User: How does an antibody grip a mostly helical surface where arginines and a lysine lie among hydrophobic side chains? The target is the antitoxin Xre/MbcA/ParS-like toxin-binding domain-containing protein of Piscinibacter gummiphilus, or possibly one domain of it.

Target: MLAQWSRPIILSKIDDRNERMTMRRRMMREIADLAYQLEADRLKAKRWLAGRQLPDFGHRTIVEVVCEGDGEQVLRQLEKHQRLI

Starting Fv: VH: QVQLVQSGGEVKKPGASVKVSCKASGYTFTDSYISWVRQAPGQGLEWMGWINPKSGDTNYEQKFQGRVTMTTDTSTGTAYMELRSLTSDDTAVYYCARGDVVDGGGKYNLGMDVWGQGTTVTVSS VL: DIQLTQSPDSLAVSLGERATINCKSSQSLYNSKYKVNRLAWYQQKPGQPPKLLIYWNLLYDSGVPDRFSGSGSGTDFTLTISSLQAEDVAVYYCQQGYSTPLTFGGGTKVDIK

Predicted starting complex, target first:
Amino acid sequence: MLAQWSRPIILSKIDDRNERMTMRRRMMREIADLAYQLEADRLKAKRWLAGRQLPDFGHRTIVEVVCEGDGEQVLRQLEKHQRLI
Amino acid sequence: QVQLVQSGGEVKKPGASVKVSCKASGYTFTDSYISWVRQAPGQGLEWMGWINPKSGDTNYEQKFQGRVTMTTDTSTGTAYMELRSLTSDDTAVYYCARGDVVDGGGKYNLGMDVWGQGTTVTVSS
Amino acid sequence: DIQLTQSPDSLAVSLGERATINCKSSQSLYNSKYKVNRLAWYQQKPGQPPKLLIYWNLLYDSGVPDRFSGSGSGTDFTLTISSLQAEDVAVYYCQQGYSTPLTFGGGTKVDIK
Repeated sequence: MLAQWSRPIILSKIDDRNERMTMRRRMMREIADLAYQLEADRLKAKRWLAGRQLPDFGHRTIVEVVCEGDGEQVLRQLEKHQRLI
Repeated sequence: QVQLVQSGGEVKKPGASVKVSCKASGYTFTDSYISWVRQAPGQGLEWMGWINPKSGDTNYEQKFQGRVTMTTDTSTGTAYMELRSLTSDDTAVYYCARGDVVDGGGKYNLGMDVWGQGTTVTVSS
Repeated sequence: DIQLTQSPDSLAVSLGERATINCKSSQSLYNSKYKVNRLAWYQQKPGQPPKLLIYWNLLYDSGVPDRFSGSGSGTDFTLTISSLQAEDVAVYYCQQGYSTPLTFGGGTKVDIK
């Protein structure tokens, strides 16, 4: 099976899903690292990461935003404001 | 610094009771649940129960129901676990641990992110 | 009650190589309200309390090295150490936070080969 030329649809869909999962984990890590950097109170940072409904993102949680592919926008807002949003 | 400091180790005879203290510092005590977890020598971790310091509500694992009492003193930020009618099977290290509950309906902790140093309880004849 | 089964019971991995630890739950741990799995991973070294690594199988606790990652969903979960370091020799536990009573897996001992 040649991944470049003739990869079956099922294998292609599995590869795409695995790649998205890897990208989501990386994005969650980047957001978490920045959150802990910006918020010295670890409990507040954890609560923010787990349950904050982001006003500027339609009140979606960070997990929802990242799963929908918009996690980089959260990073940009954190970097811009230098505080948890 | 967020910290949980437990009382010292104890040696008990079968049938006695033990009360272990867990002093919290560095955070608002009533914001998080306190779990008690034990570990017998060479064994895994066993959850005993938790207490909500804000309400005093408890949830005990079934095997400890009737033998355990978990309490808090919010004025000192201290949690307590009393285990009664001890047997040799209760020989273990007892840990207190902080676990948070997400506001807005998240009832389960975000993992136990701060642990006490452990209290060794030895039950022997 | 939710039972967690870890495998293997122990493994030996060469320095710099990948270590893979599996945790299987008797019930799905997926919470549809928060869209996460209520599973945590802990590291415990001899004579020390457990240390939280990952919660909700996705969220890293502060200061956890990026070589640790959680994957899987529903009933099947994996902790991966992408490049084992000497300080990673420990026993690793999964723990479900989906329902009381909270329960732990039996542990996986990781050693250097």

Reply: Those basic residues offer both charged tips to pair with and long hydrocarbon stems to lean against. Every structure and binding outcome here is a computed prediction, not a measurement.

Numbering is sequential along each chain; antibody residues carry VH or VL, and unlabelled residues are the target's. Initially, CDR-H3 faces Arg42, Lys46 and Arg47, CDR-L2 lies along Met28, Arg29, Tyr36 and Ala50, and CDR-L1 reaches Val63 and Glu64. Each design is compared with the template, the best sequence so far.

User: Can VH D31E be regarded as beneficial for engaging the target?

Reply: No, it is predicted to be inconsequential, and the template stays. In CDR-H1, glutamate keeps aspartate's backbone hydrogen bond to Arg47, but loses the salt bridge and approaches the like-charged Asp41. That bridge seems dispensable.

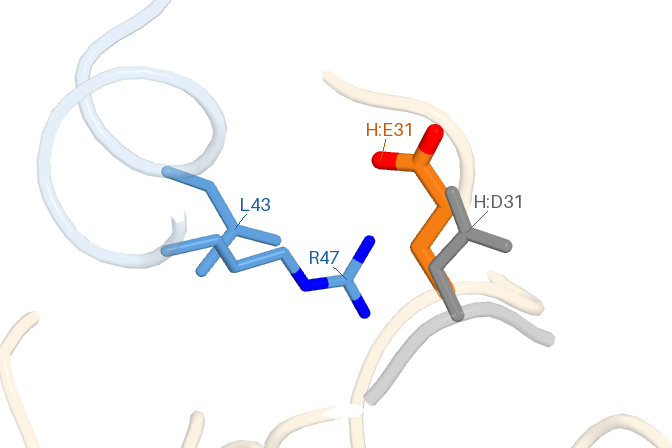
VH D31E near Leu43 and Arg47, with the old side chain gray, the new one orange and target residues blue. In every panel, a dashed line is a polar contact in that particular model; some don't hold up in repeat predictions, and the text doesn't count them.

User: What does VH G111R do to affinity?

Reply: It lowers predicted affinity sharply. This CDR-H3 glycine only grazes Lys46, and the arginine design has no reliable pose, so its contacts cannot be read. Crowding or a distorted loop are plausible causes.

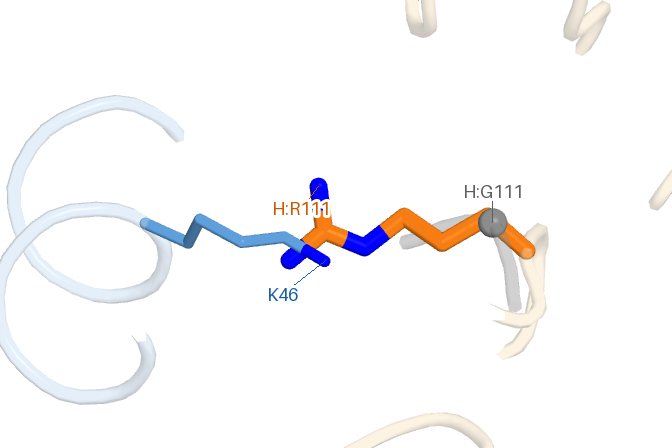
VH G111R beside Lys46, with the variant overlaid on the earlier design's pose.

User: True or false: VL Y60D would boost affinity.

Reply: False; predicted affinity goes down. The CDR-L2 tyrosine rests against Arg29 and makes a backbone hydrogen bond to Tyr36. Aspartate still touches Arg29 and forms salt bridges with it and Arg25, but the Tyr36 bond goes, as does the bridge from VH Asp100 to Arg47. The new charge pairs apparently cannot repay those losses.

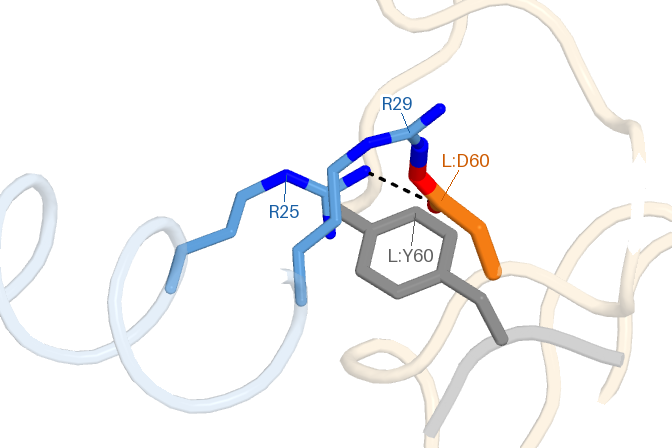
VL Y60D with Arg25 and Arg29.

User: Is the VL Y60P design a weaker or stronger partner?

Reply: Stronger, the prediction suggests, and it becomes the template. Proline preserves the Arg29 contact and the Tyr36 bond while also reaching Ala32. VL Asp66 settles against Arg29, though some packing on Lys46, Ala50 and Val63 is lost. A nonpolar ring may suit this stretch of helix.

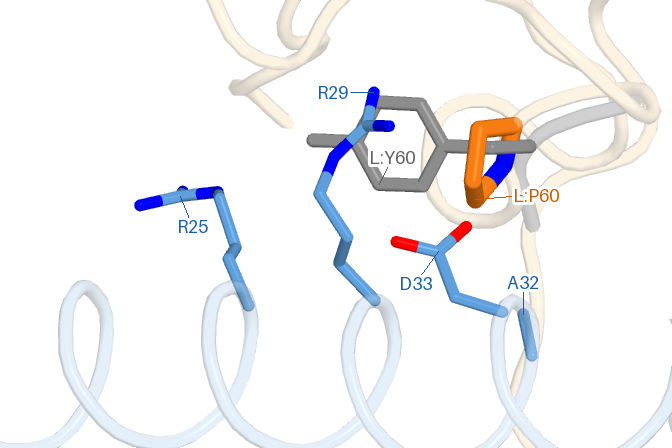
VL Y60P among Arg25, Arg29, Ala32 and Asp33.

User: Tag the design combining VH V102E and VL R38I: better, worse or tie.

Reply: Better, as computed, and both substitutions enter the template. VH Val102 in CDR-H3 only brushes Arg47, and the glutamate has no lasting target contact; neither does either residue at VL 38 in CDR-L1. VH Asp113 gains packing against Arg42, but contacts explain little here. Both substitutions make the antibody more negative, which might suit a basic site, and neither can be credited alone.

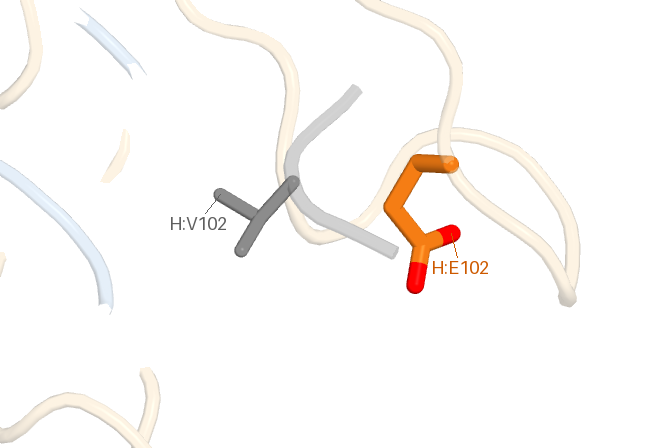
VH V102E, with the old binder overlaid on the new pose and no target residue near enough to draw.

User: Can VL P60Y be regarded as beneficial?

Reply: Yes, it is predicted to help, and the template returns to tyrosine. The Ala32 contact goes, while the Arg29 contact and Tyr36 bond remain. Elsewhere, VH Ser32, Arg98 and Asp100 close around Leu43, although VH Asp31 loses its bond to Arg47. Since proline wins earlier, the preference may depend on the two intervening substitutions, or reflect variability in the predictions.

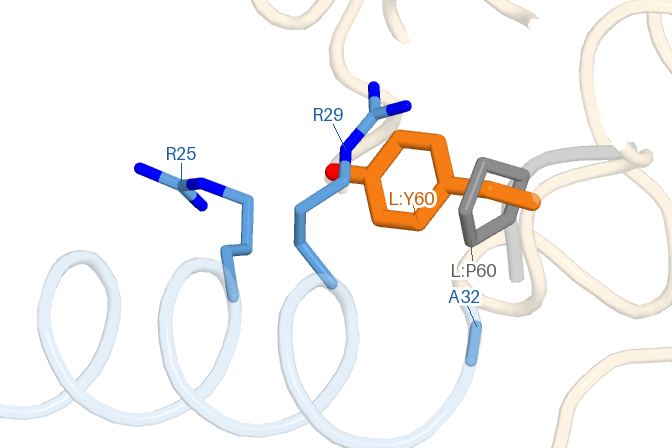
VL P60Y beside Arg25, Arg29 and Ala32.

User: What does VL L58T do to affinity?

Reply: Nothing meaningful; modelled affinity holds steady, and the template keeps leucine. By now this CDR-L2 residue only skims Met28 and Val63, and threonine skims Val63 alone. Such marginal contact probably leaves little to lose.

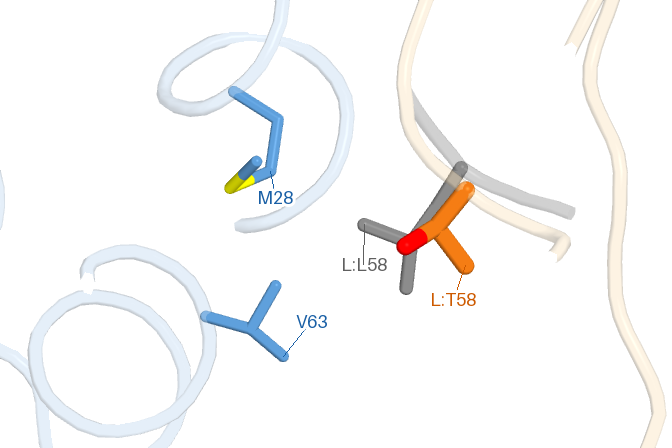
VL L58T near Met28 and Val63.

User: True or false: VH L110V together with VL Y55F would boost affinity.

Reply: False; computed affinity falls. VH Leu110 in CDR-H3 makes a backbone hydrogen bond to Lys46, whereas valine merely grazes Lys46 and Ala50. In the framework, VL Phe55 still leans on Lys46 but lacks the hydroxyl that bonds to its backbone. Packing around Leu43 also recedes. The lost bonds may matter, but the two substitutions cannot be separated.

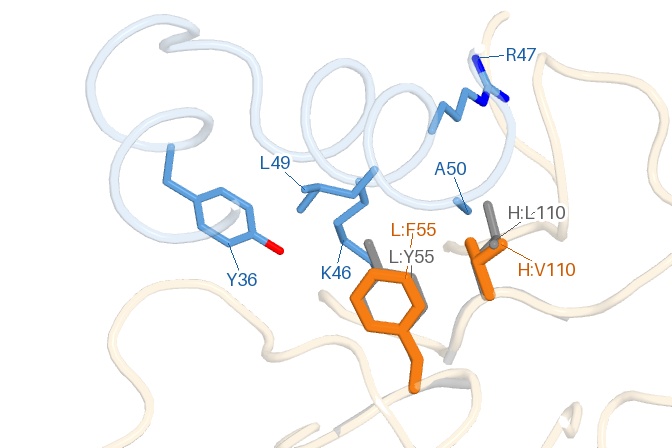
VL Y55F and VH L110V with Tyr36, Lys46, Arg47, Leu49 and Ala50.

User: Is the VH G111D design a weaker or stronger partner?

Reply: Much weaker, by prediction. Aspartate turns glycine's glancing contact with Lys46 into a salt bridge, yet neighbouring VH Leu110 loses its backbone bond to that lysine. With both charges faring badly, the loop probably needs glycine's small size or backbone freedom.

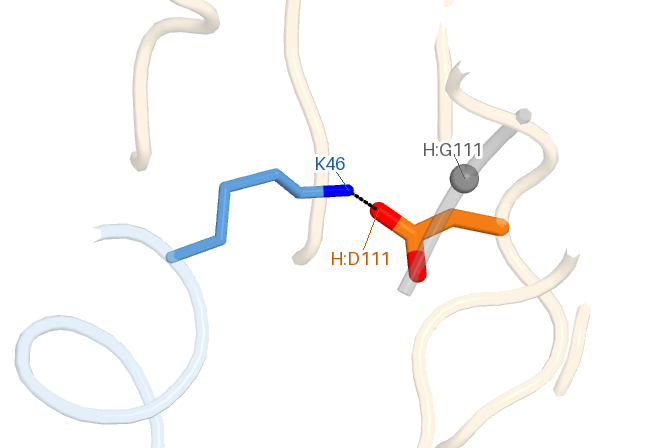
VH G111D beside Lys46.

User: Tag VL Y60E: better, worse or tie.

Reply: Worse, and by a large predicted margin. Glutamate hardly reaches Arg29 or Tyr36, giving up tyrosine's packing and backbone bond, and VH Ser32 and Asp100 leave Leu43. As with aspartate, a carboxylate seems a poor replacement for the ring, despite the nearby arginines.

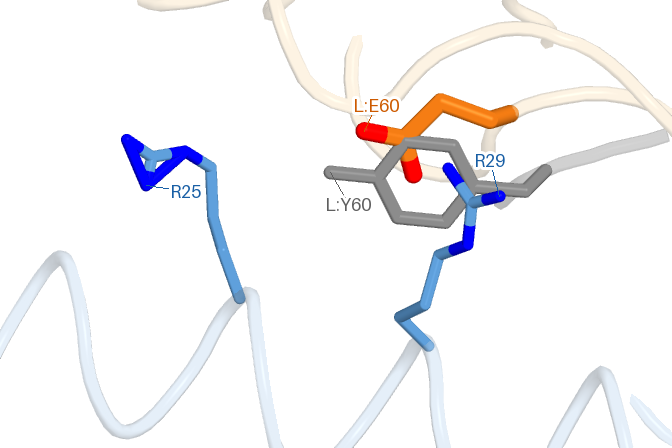
VL Y60E with Arg25 and Arg29.

User: Can VH D113S be regarded as beneficial?

Reply: No, the predicted effect is negligible, so aspartate stays. That CDR-H3 residue forms salt bridges with Arg42 and Lys46, lies against the lysine and makes a backbone bond to Arg42. Serine offers only a hydrogen bond to Lys46. However, VH Asp100 now pairs with that lysine, which may compensate.

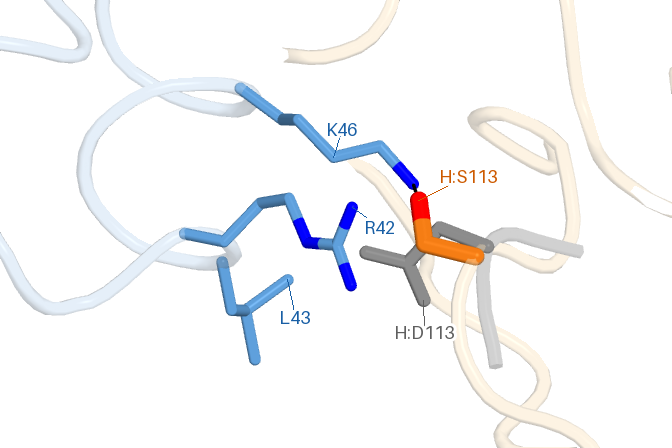
VH D113S near Arg42, Leu43 and Lys46.

User: What does VH R98G do to affinity?

Reply: It lowers it in the prediction. This arginine at the base of CDR-H3 sits near the like-charged Arg42 but also rests on Leu43. Glycine contacts neither, and VH Ser32 and Asp100 lose Leu43 too. The arginine's packing, and perhaps its support of the loop, seem to outweigh any repulsion.

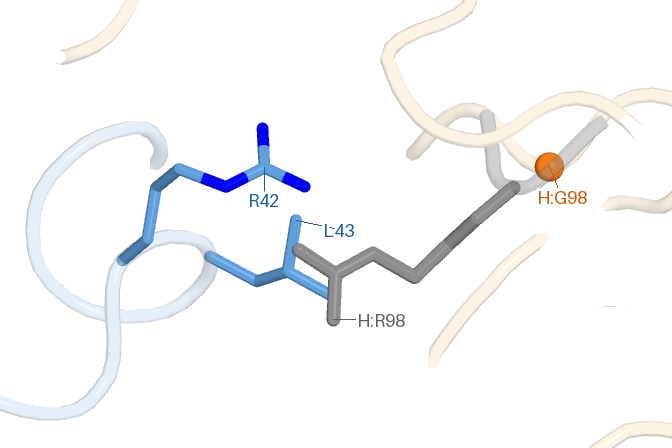
VH R98G with Arg42 and Leu43.

User: True or false: VH L110D together with VL L58Y would boost affinity.

Reply: False; predicted affinity drops steeply. VH Asp110 keeps leucine's backbone bond to Lys46 and adds a salt bridge. VL Tyr58 only brushes Met28, losing leucine's light touch on Val63, while VH Ser32 and Asp100 leave Leu43. The cost could come from confining a charge, accommodating a bulky ring, or both.

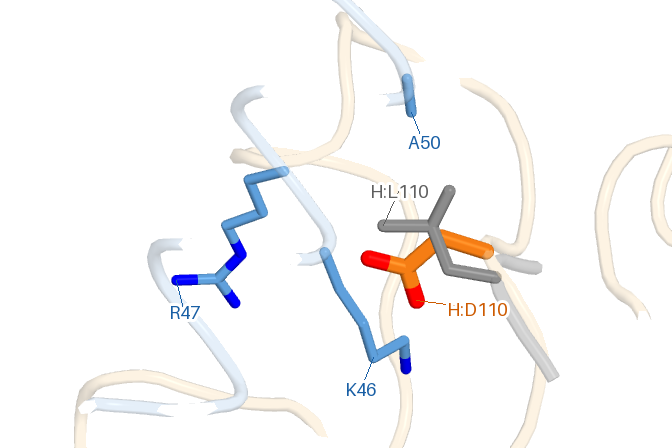
VH L110D with Lys46, Arg47 and Ala50.

User: Is the VL Y60H design a weaker or stronger partner?

Reply: Weaker, the model indicates. Histidine retains tyrosine's Arg29 packing and Tyr36 bond, and adds a hydrogen bond to Arg29, so local contacts do not explain the decline. Farther away, VH Asp100 loses both Leu43 and its bridge to Arg47, although VH Val101 moves against them. A more polar ring may seat the antibody differently.

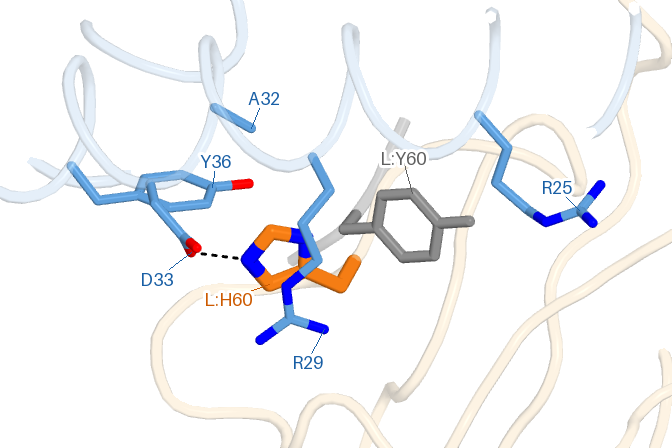
VL Y60H among Arg25, Arg29, Ala32, Asp33 and Tyr36.

User: Tag VL D61E: better, worse or tie.

Reply: A predicted tie, leaving the template unchanged. The CDR-L2 aspartate pairs with Arg42, whereas the longer glutamate lies against Lys46 and pairs with it instead. VL Tyr55 switches its hydrogen bond from the Lys46 backbone to Tyr36. These look like even trades.

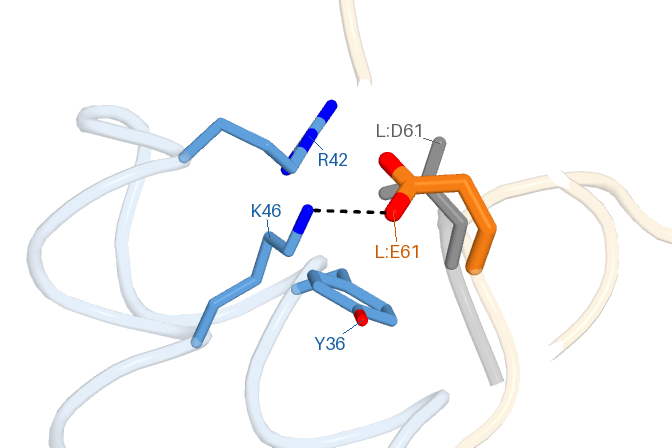
VL D61E with Tyr36, Arg42 and Lys46.

User: Which design comes out best overall?

Reply: The starting antibody with VH V102E and VL R38I, and with tyrosine restored at VL 60. It is predicted to bind far better than the start, with a confidently modelled interface, although neither new side chain makes steady target contact.

Final Fv: VH: QVQLVQSGGEVKKPGASVKVSCKASGYTFTDSYISWVRQAPGQGLEWMGWINPKSGDTNYEQKFQGRVTMTTDTSTGTAYMELRSLTSDDTAVYYCARGDVEDGGGKYNLGMDVWGQGTTVTVSS VL: DIQLTQSPDSLAVSLGERATINCKSSQSLYNSKYKVNILAWYQQKPGQPPKLLIYWNLLYDSGVPDRFSGSGSGTDFTLTISSLQAEDVAVYYCQQGYSTPLTFGGGTKVDIK

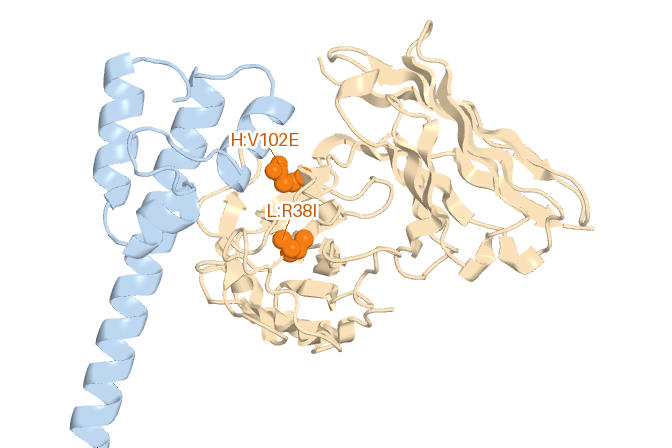
The final complex, with the target pale blue, the antibody pale orange and side chains that differ from the start as orange spheres.

User: So what does this target want from a binder?

Reply: The predictions favor a largely nonpolar ring at VL 60, resting on Arg29 with the backbone bond to Tyr36 intact: tyrosine in the final setting, proline in the starting one. They favor glycine at VH 111 and arginine at VH 98, which joins VH Tyr27, Ser32 and Asp100 around Leu43. VH Leu110 and VL Tyr55, both hydrogen bonded to Lys46, look worth keeping, as do VH Glu102 and VL Ile38, though all four are judged only through paired substitutions.

VL Trp56 and Leu59 cover Ala50, and VL Lys35 pairs with Glu64, but their importance is untested. There is latitude for either acid at VH 31 and VL 61, serine at VH 113 and threonine at VL 58.

The predictions disfavor acids or histidine at VL 60, charged side chains at VH 111 and glycine at VH 98. Above all, they argue against buying a salt bridge to this basic surface at the expense of packing and backbone hydrogen bonds.